# Fitting a nanobody to a blue copper domain protein

An arginine, long and positively charged, sits among valine, isoleucine and alanine in a helical stretch of our target, a bacterial blue (type 1) copper domain-containing protein. Loops and strands complete the site.

Target sequence: MLSNPASANTVIELTQVPCQFLESEPTDHGFSANSADDCKDHNKRTGDSRAQQSQPLELKAGKYTFRVTNKNVPYPLGFWLRGEGVIGRATLPSVSGGGLATGTTLDYEITLEPGEYLYSCPLNPTPDYKLVVR

Starting nanobody: QVQLVESGGGLVQAGGSLRLSCAASGFTFRLQNNAWYRQAPGKQRELVAAIDHDGGTAYADFVKGRFTISRGNAKNTVYLQMNSLSVEDTAVYYCATRPVDPPTNSKRYWGQGTQVTVSS

Folding the sequences together gives this model.
Amino acid sequence: MLSNPASANTVIELTQVPCQFLESEPTDHGFSANSADDCKDHNKRTGDSRAQQSQPLELKAGKYTFRVTNKNVPYPLGFWLRGEGVIGRATLPSVSGGGLATGTTLDYEITLEPGEYLYSCPLNPTPDYKLVVR
Amino acid sequence: QVQLVESGGGLVQAGGSLRLSCAASGFTFRLQNNAWYRQAPGKQRELVAAIDHDGGTAYADFVKGRFTISRGNAKNTVYLQMNSLSVEDTAVYYCATRPVDPPTNSKRYWGQGTQVTVSS
Repeated sequence: MLSNPASANTVIELTQVPCQFLESEPTDHGFSANSADDCKDHNKRTGDSRAQQSQPLELKAGKYTFRVTNKNVPYPLGFWLRGEGVIGRATLPSVSGGGLATGTTLDYEITLEPGEYLYSCPLNPTPDYKLVVR
Repeated sequence: QVQLVESGGGLVQAGGSLRLSCAASGFTFRLQNNAWYRQAPGKQRELVAAIDHDGGTAYADFVKGRFTISRGNAKNTVYLQMNSLSVEDTAVYYCATRPVDPPTNSKRYWGQGTQVTVSS
């Protein structure tokens, strides 16, 4: 089976609301947040069950643009995608950045290699969501 | 321009020890992620040990406690202490790094490799 390298700008759209990425969970939980502390509290209470209900994002190795929108969180956000665990962080590619103002969208480009990854926004914060690349 | 230079390889008898070093030059690596790989003739390059920027370590199953990865105090040198070597450890050993340097995808840099030969 051939991958499709002609889609060099394969775009993965992700939308941040308070405490979560919408596409990464089956439910919009409708959380409210005025600061990151509100989301830390929500995630501490609910994060494990939300992670268990989340389906890992599955992609083939290749070049991607993660197009991330801060829909309505009233403080600047970011994005962090990296390999899972010590081996993953030491050996797999990563991308990160901040400055994602309310109502804006930023692009984060990465060429993914096969492996297991996590993505999150530590500024929201969100839970760590799983990405599997093969 | 970044260079990684491995040293410390050589010929050693089975049961012996070697300490490999990997030194970075060209700019300062702070908060780096490092790994040692090895490649024997006719085989694929395989991970031996990894250390992340927080100092967490992990090892391939075949290491079985015989090797230790560490980072020097200046964080520009990574070591692999190799004990209880066997003939199956004969390979070229490479260090590799991915600098933690947002916002872009970090590039992987490779050393030229250092030969380890274990004689029985």

Every structure and binding effect here is computed, and none is measured. Numbering is sequential along each chain, with no antibody scheme. Each trial mutates the template, the best binder so far.

## The helical stretch and its surroundings

Problem: What happens on mutating binder Arg108 to Tyr, in the CDR3 loop?

Solution: Predicted binding is about the same, and the template stays. Arginine hydrogen-bonds to target Thr91's backbone and forms a salt bridge with target Glu113, while tyrosine only grazes target Ala90 and Thr91. Those bonds appear dispensable here.

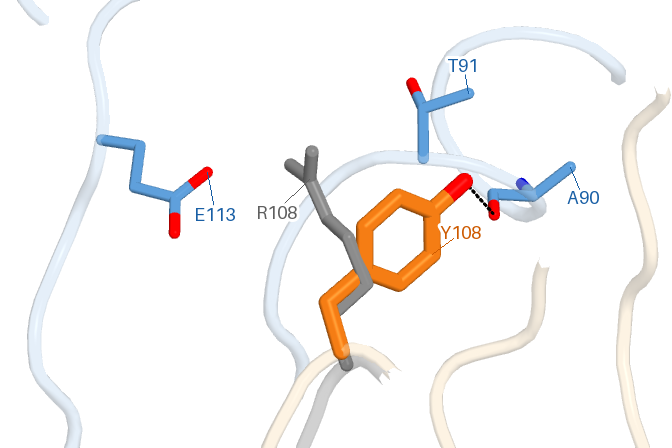
Binder Arg108 to Tyr, with the old side chain gray, the new one orange, and target Ala90, Thr91 and Glu113 blue. The close-ups each come from a single predicted structure, whose polar contacts are dashed; a bond that most other predictions lack is treated as absent in the text.

Problem: How does the binder fare with Ala50 to Ser and Gly56 to Ala in CDR2, plus Asn105 to Tyr and Arg108 to Ser in CDR3?

Solution: It is predicted to bind much more weakly. In the template, which stays, Ala50 rests against target Ile87, and Asn105 touches target Ile110 and bonds to target Ser94's backbone. The variant cannot be placed reliably, so the cause is unclear.

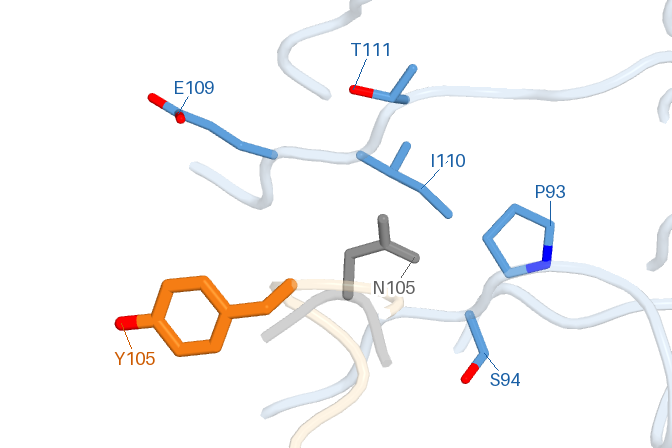
Binder Asn105 to Tyr, overlaid on the earlier pose, with target Pro93, Ser94 and Ile110.

Problem: What about adding acids to CDR2, with Gly56 to Asp and Ala58 to Asp?

Solution: This variant is predicted to bind more tightly and becomes the template. Binder position 56 still skims target Val86, position 58 still lies against target Val86 and Ile87, and binder Asp54 loses its salt bridge to target Arg89. These contacts do not explain the gain.

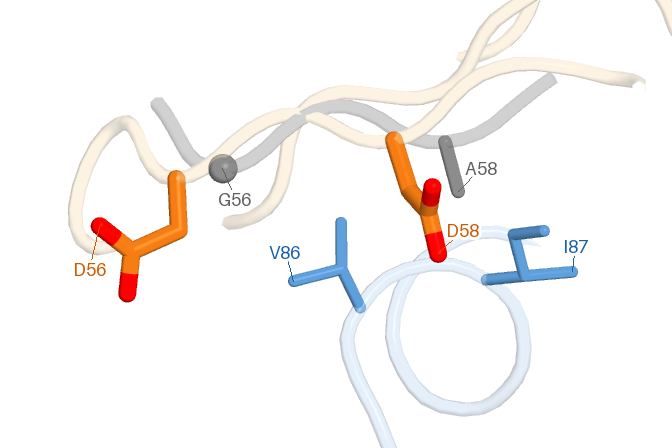
Binder Ala58 to Asp and Gly56 to Asp, with target Val86 and Ile87.

## CDR3 and the target's strands

Problem: What follows from binder Ile51 to Leu, Asp58 to Thr, Val100 to Ala and Pro103 to Trp?

Solution: The design is predicted to bind far more weakly and is dropped. Of the original residues, only Asp58 sits firmly against the target. With no trustworthy pose, no single mutation can be blamed.

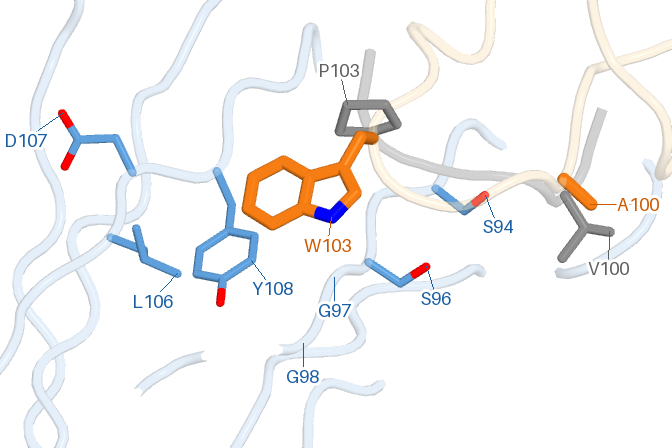
Binder Pro103 to Trp and Val100 to Ala, with target Ser96, Gly97 and Tyr108.

Problem: What does binder Asn105 to Glu do alone?

Solution: The nanobody is predicted to bind more tightly, so Glu105 is kept. In the current template, asparagine has no lasting contact. The longer glutamate meets target Ile110 and hydrogen-bonds to target Thr111's backbone. Binder Ser106 also gains bonds to target Ser94's backbone, and binder His53 meets target Trp80, suggesting a better-seated interface.

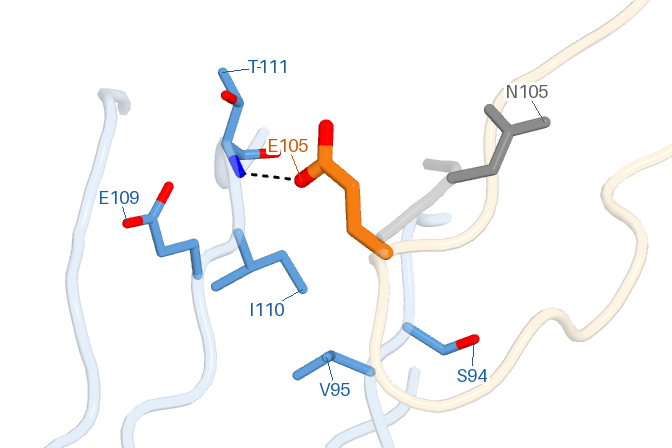
Binder Asn105 to Glu, with target Ser94, Ile110 and Thr111.

Problem: And binder Pro102 to Glu, in the same loop?

Solution: It is predicted to bind much more weakly and is set aside. Proline brushes target Ser96 and Gly97, and glutamate only Ser96. So small a contact change explains little; the loop's preferred shape may be altered.

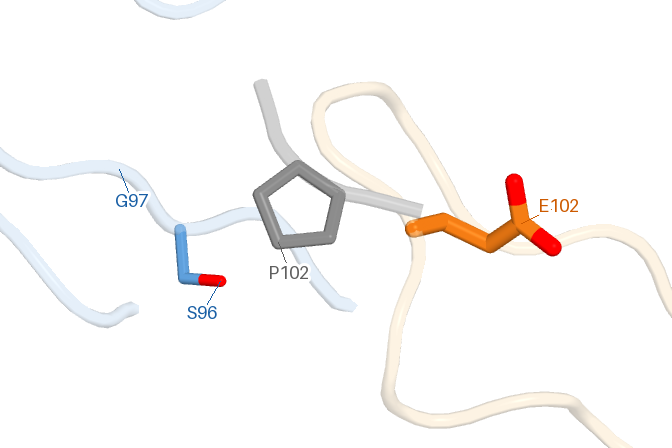
Binder Pro102 to Glu, with target Ser96 and Gly97.

Problem: How does binder Pro103 to Ser compare with the template?

Solution: The mutant is predicted to bind more weakly, and the template holds. Proline lightly touches target Val95, Ser96 and Tyr108. Serine gains a backbone hydrogen bond with target Ser96, and binder Asn33 gains one to target Arg89's backbone, so the loss has no obvious source in the contacts.

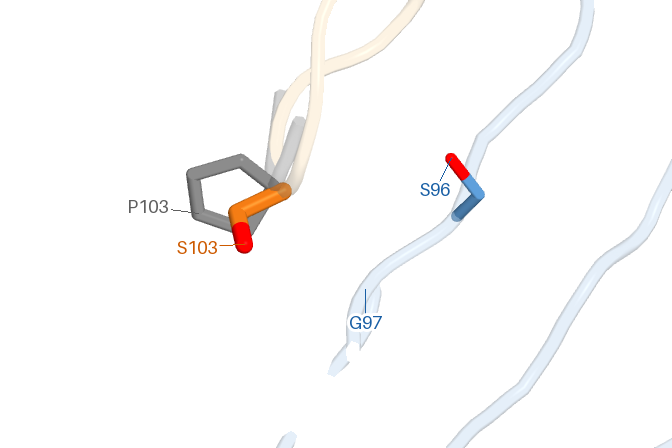
Binder Pro103 to Ser, with target Ser96 and Gly97.

Problem: What comes of Asn34 to Gln in CDR1 with Ser106 to Ile in CDR3?

Solution: The pair is predicted to bind far more weakly and is discarded. Binder Asn34 only grazes target Ala90, but binder Ser106 bonds to both backbone and side chain of target Ser94. Isoleucine's lack of a hydroxyl is a plausible cause, though there is no reliable pose to check.

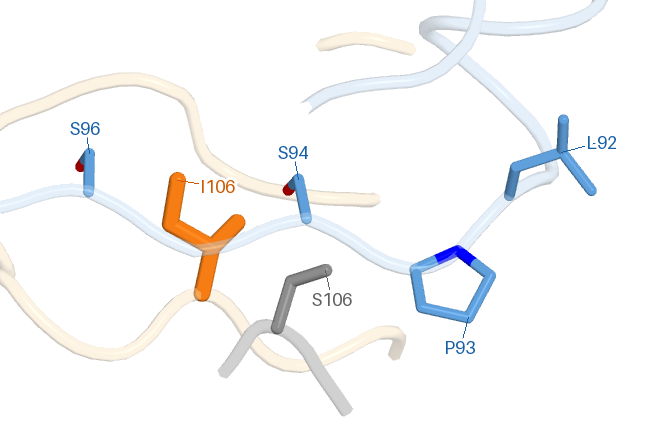
Binder Ser106 to Ile, with target Leu92, Pro93, Ser94 and Ser96.

## Across helix and strands

Problem: What if binder Asp52 to Leu accompanies Val100 to Pro, Pro102 to Glu and Pro103 to Gly?

Solution: The combination is predicted to bind more tightly and becomes the template. In CDR2, Leu52 gives up a salt bridge to target Arg89 but still nestles against it and target Val86, whose nonpolar carbons should suit leucine. In CDR3, Pro100 makes no stable contact, Glu102 meets target Gly97 and bonds to target Gly98's backbone, and Gly103 pairs backbones with target Ser96. Glu102 hurts alone, so its effect seems to depend on the accompanying mutations.

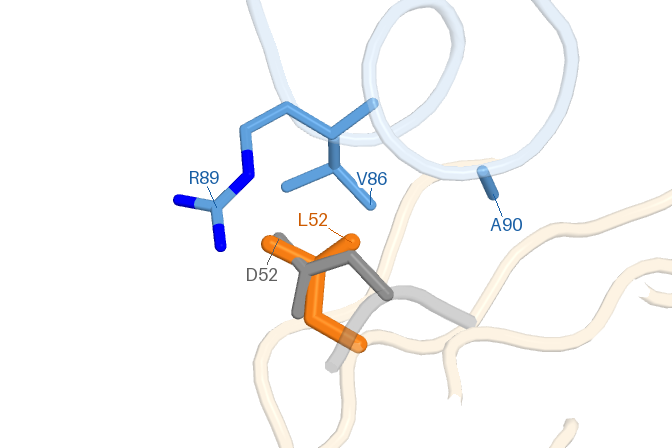
Binder Asp52 to Leu, with target Val86, Arg89 and Ala90.

Problem: Where do binder Thr57 to Val, Gly103 to Lys, Thr104 to Phe and Ser106 to Asp lead?

Solution: To a design predicted to bind much more weakly, which is not kept. Binder Phe104 reaches target Glu109, but Lys103 loses the bond to target Ser96, and Asp106 retains only part of the bonding to target Ser94. Binder Glu102 also lets go, suggesting a displaced loop.

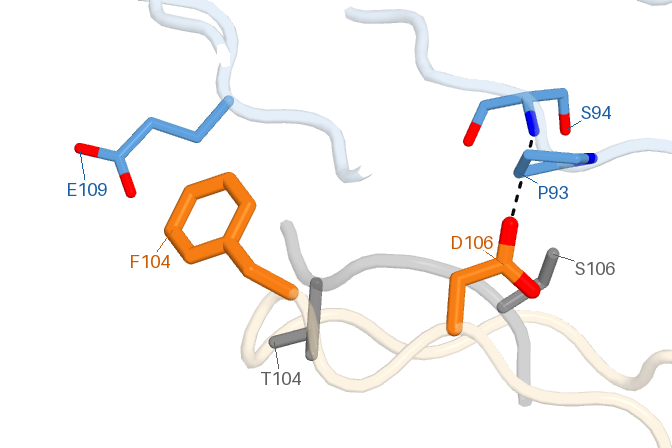
Binder Ser106 to Asp and Thr104 to Phe, the old binder overlaid on the new pose, with target Pro93, Ser94 and Glu109.

Problem: What about Ile51 to Thr, Asp56 to Glu and Thr57 to Val in CDR2, with Arg98 to Asn in CDR3?

Solution: This set is predicted to bind more weakly, leaving the template in place. Binder Arg98 bonds to target Thr91's backbone, lies along target Leu92 and Pro93, and forms a salt bridge with target Glu113. Short, neutral asparagine only bonds to target Leu92's backbone. That loss may outweigh binder Glu56's closer contact with target Val86.

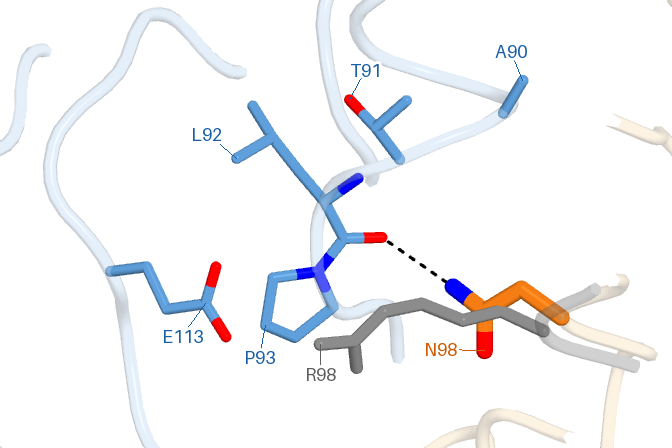
Binder Arg98 to Asn, with target Thr91, Leu92, Pro93 and Glu113.

## CDR3 and CDR1

Problem: What is the effect of binder Thr104 to Gln?

Solution: Predicted binding hardly moves, and the template stays. Both polar residues merely skim target Ser94, Val95 and Ser96.

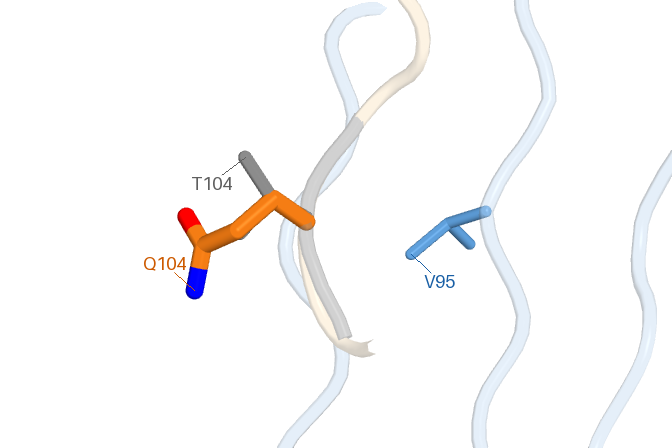
Binder Thr104 to Gln, with target Val95.

Problem: How do Leu31 to Asp and Gln32 to Asn fare in CDR1?

Solution: The nanobody is predicted to bind more weakly, so the pair is dropped. Neither position steadily touches the target before or after, which leaves the result unexplained.

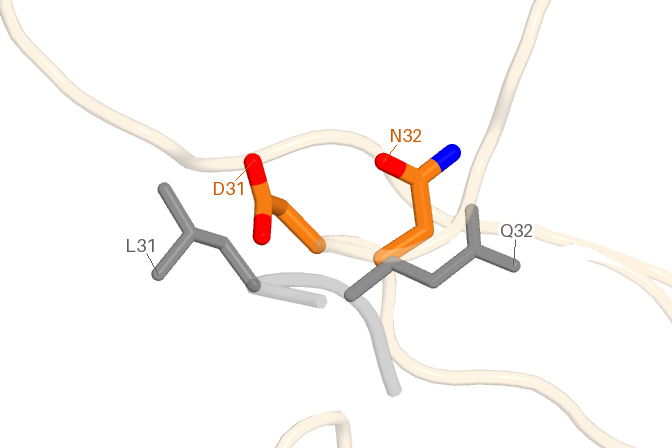
Binder Leu31 to Asp and Gln32 to Asn, with no target residue near enough to draw.

Problem: What if binder Asp101 to Ala joins Thr104 to Gln?

Solution: The variant is predicted to bind about as tightly as the template, which remains. Both positions keep their glancing contacts around target Ser96, so Asp101's charge seems to matter little.

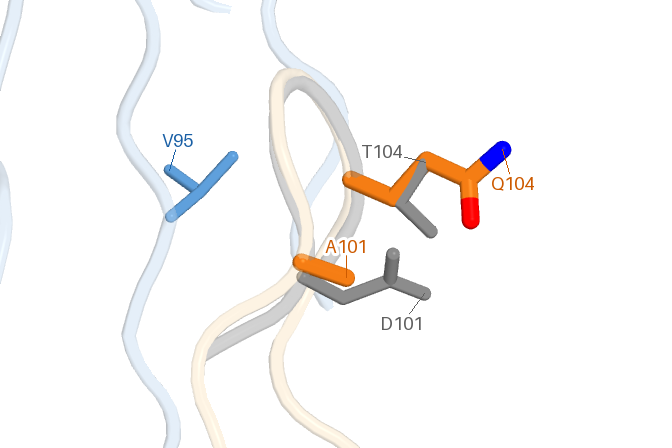
Binder Thr104 to Gln and Asp101 to Ala, with target Val95.

Problem: What do binder Glu105 to Leu and Ser106 to Phe bring?

Solution: This design is predicted to bind far more weakly and is rejected. Leu105 touches target Thr111 without bonding to it, Phe106 leaves target Ser94, and binder Glu102 and Gly103 lose their holds too. Nonpolar side chains probably cannot replace the hydrogen bonds securing this stretch.

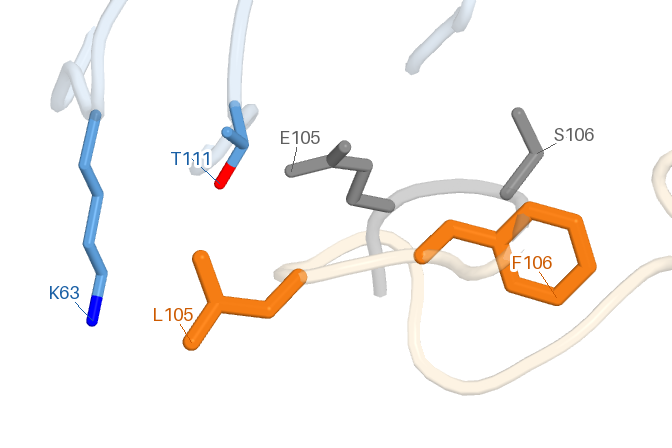
Binder Glu105 to Leu and Ser106 to Phe, the old binder overlaid on the new pose, with target Lys63 and Thr111.

Problem: What results from binder Gln32 to Asn, Asn34 to Phe, Gly103 to Leu and Thr104 to Gln?

Solution: The variant is predicted to bind more tightly and becomes the template. Leu103 keeps the backbone bond to target Ser96 and lays its nonpolar side chain against target Tyr108. Binder Gln104 meets target Glu109, with which binder Leu103 and Glu105 now pair backbones. Contacts at the mutated CDR1 positions are unchanged. Strand-like pairing may explain the gain, but no mutation can claim it, and Gln104 alone is neutral.

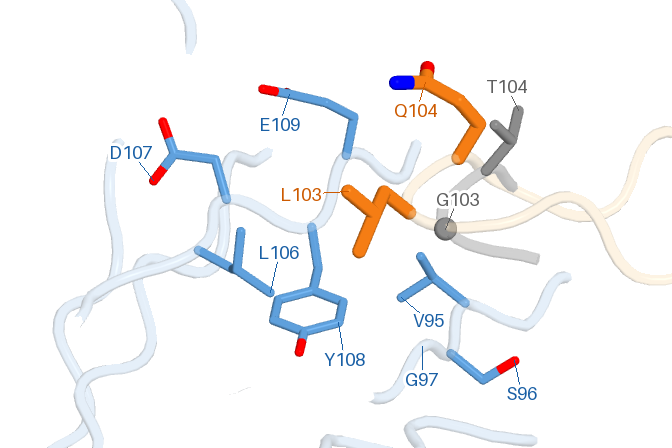
Binder Gly103 to Leu and Thr104 to Gln, with target Ser96, Tyr108 and Glu109.

Problem: How does the binder respond to Asn33 to His, Ala50 to Arg, Leu103 to Val and Arg108 to Pro?

Solution: It is predicted to bind much more weakly, and the template stands. Each replaced residue contacts the target, including Asn33 at target Arg89 and Ala90. Arginine might crowd target Ile87, or proline distort CDR3, but without a dependable pose these are guesses.

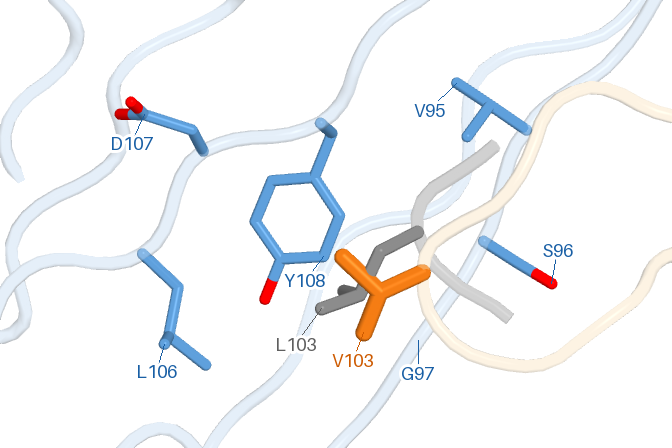
Binder Leu103 to Val, with target Val95, Ser96 and Tyr108.

## The whole interface

The best design is the template that introduces Leu103, and it is predicted to bind far more tightly than the start.

Final nanobody: QVQLVESGGGLVQAGGSLRLSCAASGFTFRLNNFAWYRQAPGKQRELVAAILHDGDTDYADFVKGRFTISRGNAKNTVYLQMNSLSVEDTAVYYCATRPPDELQESKRYWGQGTQVTVSS

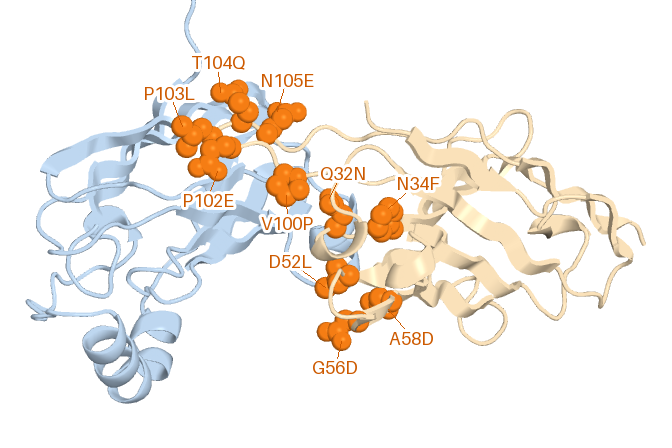
The final complex, with the target pale blue, the binder pale orange, and side chains that differ from the start as orange spheres.

At the helix, the predictions favor nonpolar binder residues Leu47, Ala50 and Leu52, joined by Asp58, over target Val86 and Ile87, with binder Asn33 bonding to target Arg89's backbone. A salt bridge to that arginine appears optional. Toward target Glu113, they favor a long, positive side chain at binder position 98, while binder position 108 also tolerates tyrosine.

Along the strands, they favor a CDR3 that pairs backbones with the target, with leucine at 103, a long hydrogen-bonding glutamate at 105 and a small hydroxyl-bearing serine at 106. They disfavor designs that replace binder Ser106, enlarge Ala50 or shorten Arg98, though that evidence comes from grouped mutations. They also disfavor Pro102 to Glu or Pro103 to Ser in isolation, so this loop is best judged as a unit.